# Fitting a minibinder to a thiamine pyrophosphate-dependent enzyme

How can a small protein cover a nonpolar surface while satisfying the polar groups around it? That is the problem posed by this site on a thiamine pyrophosphate-dependent enzyme from Pseudomonadota, where helices display aliphatic and aromatic side chains beside glutamine, serine and aspartate.

Target sequence: MNKNELIKMVITKFASHPIIFTTGYASRIAYLLKPEAVNHFYMVGSMGMASAIGRGVASQLSDNSHCPVIVDGEGALLMGLHSLVLEQEASGKILHIIANDASYSSTGGQHIPVSVDYLSGFALAAGYGLVKDLNPSEESFAYELEMAASSIKSGFSALLNCTIEPGPEPLGRIDLPLPQIASRFNAFIEEKGSKILFL

Starting minibinder, 77 residues: MTADEPVRQALRQLLEINQQFYEQATPEDPAFIASLKRRVEGLQKLVRGIFAPGDPEGAEYMRAIDELQRKLDELES

Computed backbone of the complex, before any changes:
Amino acid sequence: MNKNELIKMVITKFASHPIIFTTGYASRIAYLLKPEAVNHFYMVGSMGMASAIGRGVASQLSDNSHCPVIVDGEGALLMGLHSLVLEQEASGKILHIIANDASYSSTGGQHIPVSVDYLSGFALAAGYGLVKDLNPSEESFAYELEMAASSIKSGFSALLNCTIEPGPEPLGRIDLPLPQIASRFNAFIEEKGSKILFL
Amino acid sequence: MTADEPVRQALRQLLEINQQFYEQATPEDPAFIASLKRRVEGLQKLVRGIFAPGDPEGAEYMRAIDELQRKLDELES
Repeated sequence: MNKNELIKMVITKFASHPIIFTTGYASRIAYLLKPEAVNHFYMVGSMGMASAIGRGVASQLSDNSHCPVIVDGEGALLMGLHSLVLEQEASGKILHIIANDASYSSTGGQHIPVSVDYLSGFALAAGYGLVKDLNPSEESFAYELEMAASSIKSGFSALLNCTIEPGPEPLGRIDLPLPQIASRFNAFIEEKGSKILFL
Repeated sequence: MTADEPVRQALRQLLEINQQFYEQATPEDPAFIASLKRRVEGLQKLVRGIFAPGDPEGAEYMRAIDELQRKLDELES
């Protein structure tokens, strides 16, 4: 499967969850697929910060039934490896999906030559409850999304490291102003976080 | 500068954190011990992925991780 297909499946499965997309093609693909989605946040400029935003969102939710979903690239995750270390301190749990299509290029003169296969080792060492290295089909990915959601409901974050094909370059840009994206996203989070049941 | 320095830094931090968690382990909480053992498996996987067989730095990390595993096994006996 390719990156575009992966993102489409994530958007469909987690339509009631906050979804944070890493900067670049992942954000552009997601926006072009569903520009009206109030539950999407598109990272701008801050490579490696999608999981940190997801952790912040998780702390505002009342339970894990609407846990944040992070769609990240392998290179972006390596720049933010500290977010994996934070699992043991986190009150809220996340689903972290790595869309690894080998399209990441070095930035700032840094290069990481180590195999992406050890990313699962990092997640296990940090205390994630479900960690999978995948070469998914549509059927196998749908199954793994269901298993990851079950792990998070049990109180453990999950990481799916997906080796996939690059998709077509998105033929558009995010043309909604960032303040409007942030405003609708914040309203969505407030709705999911406010569960006072004594009314 | 080495090309894997950020990865080595993360490995060191995770090892230190899991060693600190061992200090909180008690035979009265076997689920916590089991959780730490799964984290130790993750550390072993990392060292094997980052370092070539026979690398002296990798061997040093593996000795520290094996000591942590041995201490956890002692708490279960």

Every structure here is predicted, and every binding outcome is computed rather than measured.

At the start, binder helix 1 lies against target residues including L81, V85, Q88 and F122, while helix 2 runs past target Y118, G121 and A125. All replacements are in the binder. Each design is made from, and compared with, the best one so far, called the working design.

## I50F

Q: What happens when I50F puts an aromatic ring on helix 2?

A: Predicted binding is greatly improved, and this becomes the working design. Binder I50 has no consistent partner, whereas F50 rests against target Y118. Binder K45 also gains contact with target D117. The longer, flatter side chain probably reaches tyrosine surface that isoleucine cannot cover.

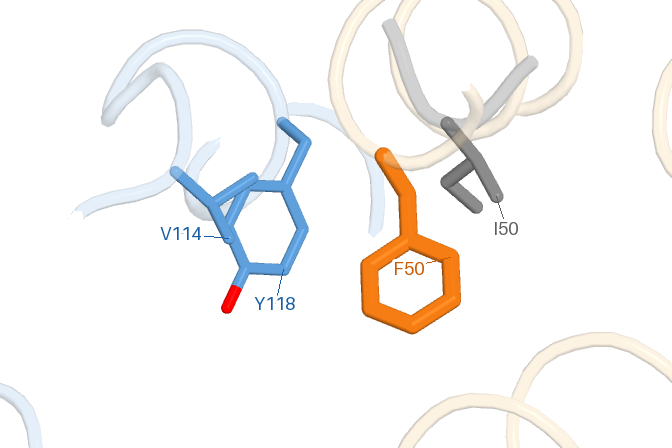
I50F beside target V114 and Y118, with the old side chain in gray, the new one in orange and target residues in blue. Throughout, dashed lines are the polar contacts of just the one model drawn; a bond that most other predictions lack is treated as absent in the text.

## D4Y + N18Y

Q: How does D4Y + N18Y, a pair of tyrosines on helix 1, fare?

A: The pair is strongly disfavored by the calculation and is dropped. Binder position 4 trades target H111 for L78, Y104, Q110 and P113. Binder Y18 keeps the asparagine's hydrogen bond to the target A125 backbone, leans on that residue and adds a bond to target Q88.

Elsewhere, binder L46 and F50 gain target Y118 and P113, respectively. However, binder V7 loses target F122, binder L14 loses target A126, and binder R39 loses its bond to the A125 backbone. The bulky rings may displace better contacts, though neither can be blamed alone.

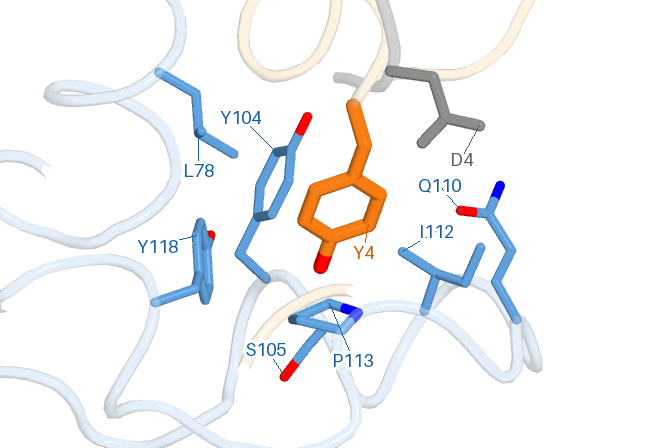
D4Y with target L78, Y104, S105, Q110, I112, P113 and Y118.

## M1H + G49S

Q: What follows from M1H + G49S, in the terminal loop and helix 2?

A: Predicted binding is reduced, so neither replacement is kept. Binder position 1 makes no lasting contact in either form. Binder G49 grazes target V114, S115 and Y118, while S49 grazes D117 and Y118. Binder V7 loses target F122, and binder R39 loses its hydrogen bonds to the target backbone at A125 and A126. Being at the interface, serine is the likelier cause, but this design does not isolate it.

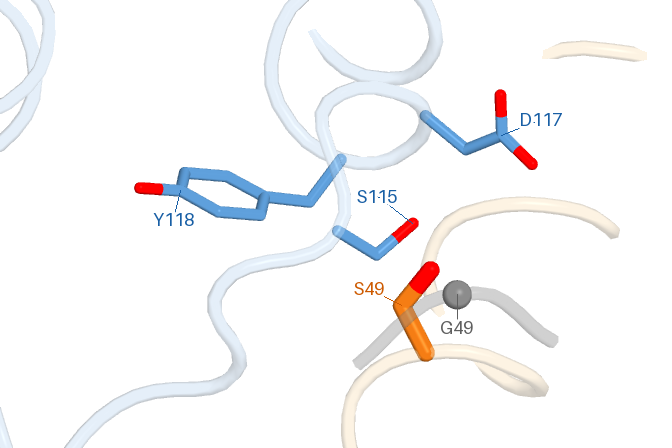
G49S with target S115, D117 and Y118.

## S35E

Q: Does the negative charge that S35E adds to helix 2 matter?

A: Predicted binding is essentially unchanged, and S35 stays. The serine has no regular target partner, and glutamate only brushes target G127. Binder R38 gains a hydrogen bond to the target G129 backbone, perhaps worth little at an edge where water can compete.

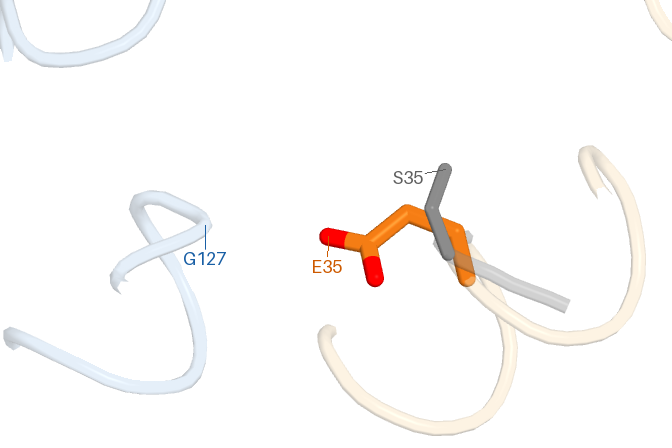
S35E with target G127.

## L43M

Q: What does L43M, a more flexible nonpolar side chain on helix 2, do?

A: The calculation shows no clear preference, so L43 remains. Leucine sits against target A125, while methionine only skims target G121 and A125. The position seems to tolerate either nonpolar shape.

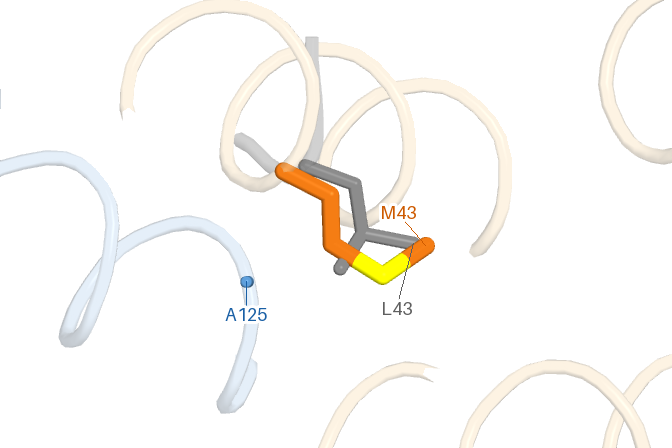
L43M with target A125.

## G49P

Q: How does helix 2 respond to G49P?

A: This replacement is predicted to weaken binding and is set aside. The glycine's light contacts with target V114, S115 and Y118 give way to no stable contact. Binder E41 settles against target L124, but binder A10 loses target L81, and binder R39 loses its bonds to the backbone of target A125 and A126. Proline may distort the helix. Since the serine design loses those bonds too, there may also be little room for a side chain here.

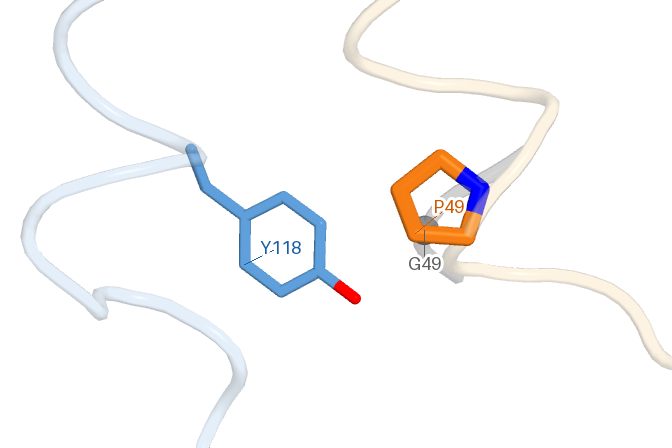
G49P with target Y118, the old binder superimposed on the new pose.

## A3P + A10M

Q: What comes of exchanging helix 1 alanines in A3P + A10M?

A: Together they are predicted to impair binding, and both alanines stay. Binder position 3 goes from a faint touch on target M79 to a firmer one on Q110. Binder M10 keeps the alanine's partners, target L81 and F122, and adds H82. These contacts do not explain the decline, and the two effects cannot be separated.

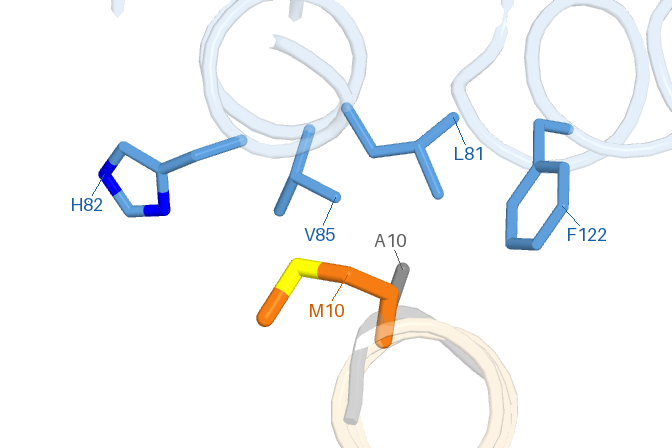
A10M with target L81, H82, V85 and F122.

## L46V

Q: What is the effect of shortening a helix 2 side chain with L46V?

A: L46V is predicted to strengthen binding and joins I50F in the working design. Leucine and valine both meet target G121 and F122, so the contacts offer no explanation. One possibility is that the shorter side chain fits more easily against the target helix.

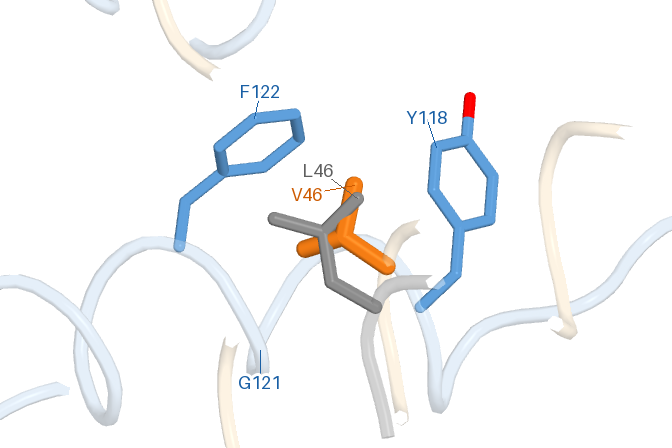
L46V with target Y118, G121 and F122.

## P6I + F21L

Q: How does P6I + F21L, at opposite ends of helix 1, compare?

A: The pair is predicted to boost binding, and both replacements enter the working design. Binder P6 only grazes target L78, M79 and L81, whereas I6 nestles against M79 and L81. Binder position 21 touches target Q88 before and after, and binder K45 shifts from target D117 to Y118. Isoleucine plausibly covers the nonpolar patch better and restores the backbone NH that proline lacks, but the credit belongs to the pair.

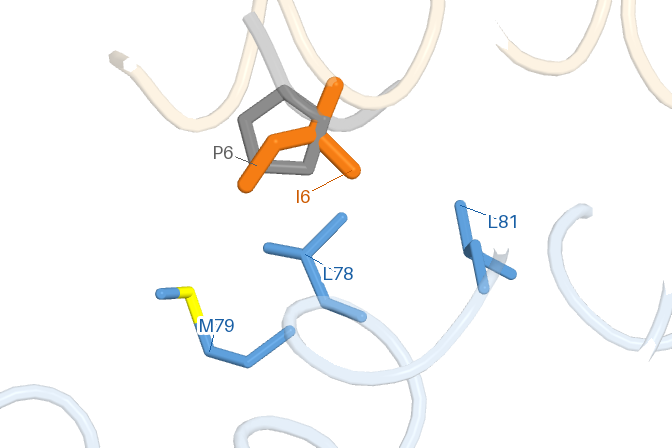
P6I with target L78, M79 and L81.

## R38I

Q: What happens when R38I removes a positive charge from helix 2?

A: Predicted binding stays about level, and the replacement is not kept. Arginine and isoleucine each make only glancing contact with target L124, suggesting that the charge contributes little.

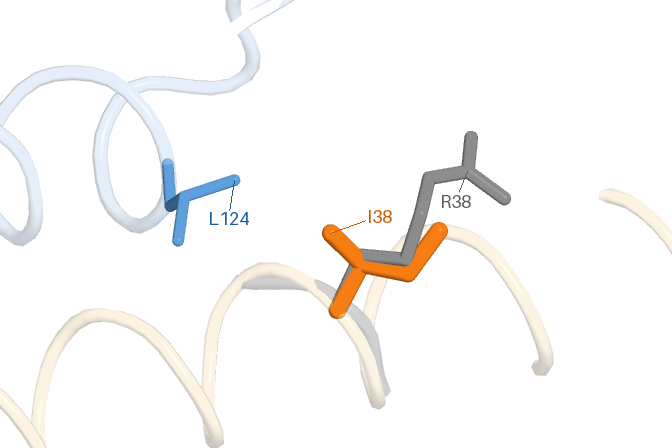
R38I with target L124.

## E41L

Q: What about E41L, which makes an acidic helix 2 position nonpolar?

A: It is neither favored nor disfavored by the calculation, so E41 remains. Like glutamate, leucine merely brushes target L124, probably burying too little surface to matter.

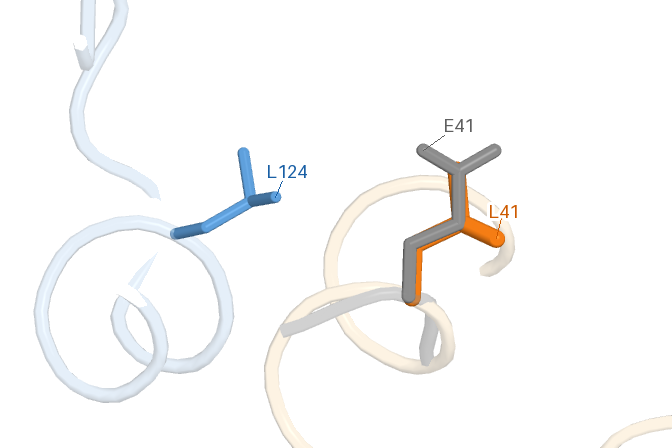
E41L with target L124.

## E41Q

Q: How does E41Q, similar in shape but uncharged, perform?

A: Predicted binding is again about the same, and the working design stands. The marginal contact with target L124 persists. With acid, amide and hydrocarbon all comparable, binder position 41 appears peripheral.

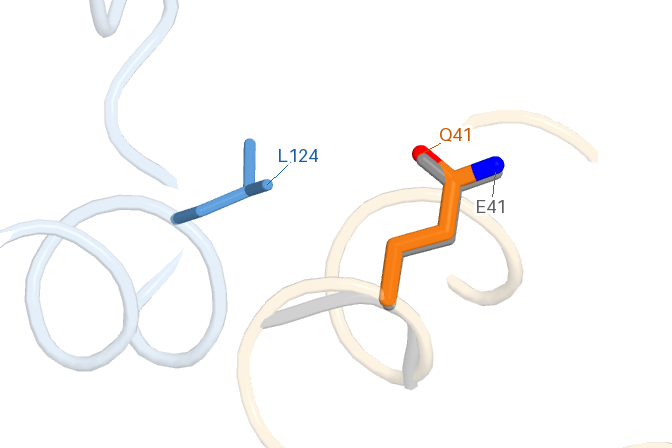
E41Q with target L124.

## V7E

Q: What results when V7E puts a carboxylate on the contact face of helix 1?

A: There is little change in predicted binding, and V7 is retained. Valine contacts target F122. Glutamate lies against target L78, Y118 and F122 and hydrogen-bonds to Y118. The added contacts may just repay the cost of drawing a charge out of water.

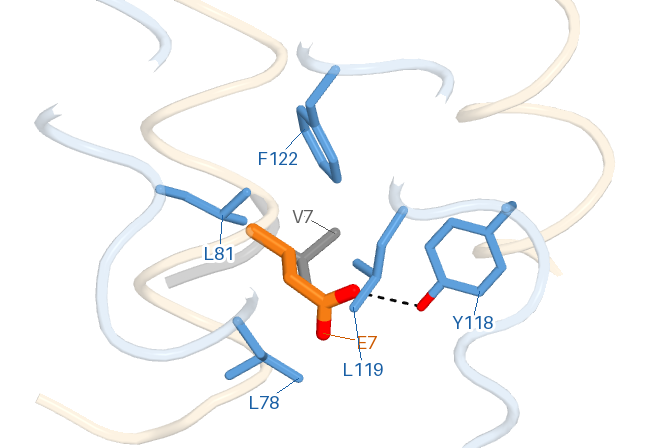
V7E with target L78, L81, Y118, L119 and F122.

## R38F

Q: Does the aromatic ring of R38F make a difference on helix 2?

A: Predicted binding is effectively unchanged, so R38 stays. Phenylalanine only skims target L124, as arginine and isoleucine do. Binder position 38 seems too far out on the rim for its chemistry to count.

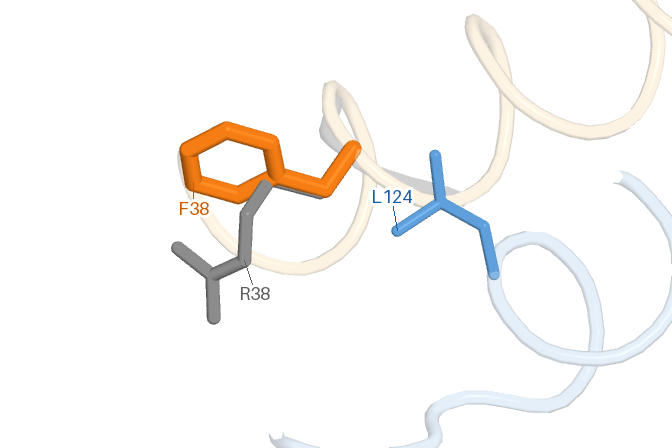
R38F with target L124.

## R39P

Q: What does R39P do at the neighboring helix 2 position?

A: It is predicted to diminish binding sharply and is discarded. Binder R39 hydrogen-bonds to target Q88 and the backbone of A125 and A126, while lying against A125 and G127. Proline keeps only the nonpolar contact with A125.

On helix 1, binder I6, V7 and I17 gain target L78, Y118 and L86, respectively, while binder Q13 and L14 lose target V85. Proline cannot donate hydrogen bonds and may also bend the helix, so both lost bonds and altered shape could contribute.

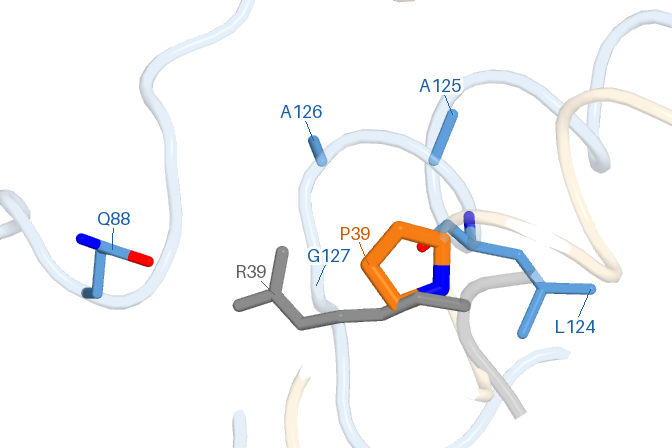
R39P with target Q88, L124, A125, A126 and G127.

## P6I + F21L + L46V + I50F

The best design overall carries these four replacements. Its predicted binding is greatly improved over the start, and its interface is modelled with confidence.

Final sequence: MTADEIVRQALRQLLEINQQLYEQATPEDPAFIASLKRRVEGLQKVVRGFFAPGDPEGAEYMRAIDELQRKLDELES

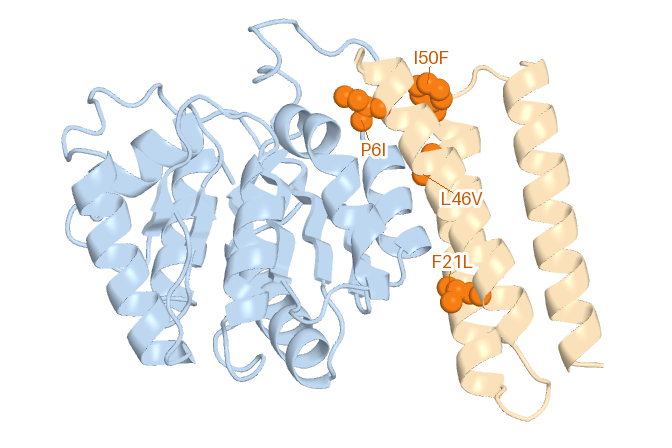
The whole final complex, with the target in pale blue, the binder in pale orange and side chains that differ from the start as orange spheres.

## What this target wants from a binder

The predictions favor a closely fitted nonpolar face. On helix 1, small or aliphatic side chains at binder I6, V7, A10 and L14 cover target M79, L81, V85, F122, A125 and A126, although glutamate is tolerated at position 7. Binder L21, favored together with I6, meets target Q88. Helix 2 does best with an aromatic F50 against target Y118 and a compact V46 against target G121 and F122, while binder position 43 accepts leucine or methionine.

Polar side chains border this face in the model. Binder N18 and R39 donate hydrogen bonds to the target backbone around A125, and binder K45 forms a hydrogen bond with target S120 and a salt bridge with target D133. The replacements tried at binder positions 35, 38 and 41 make little difference.

The calculations favor keeping binder G49 and avoiding proline at positions 39 and 49, as well as the pairs D4Y + N18Y, M1H + G49S and A3P + A10M. Most disfavored designs lose hydrogen bonds between binder R39 and the target backbone, so the predictions favor adding nonpolar contact only where those bonds stay intact.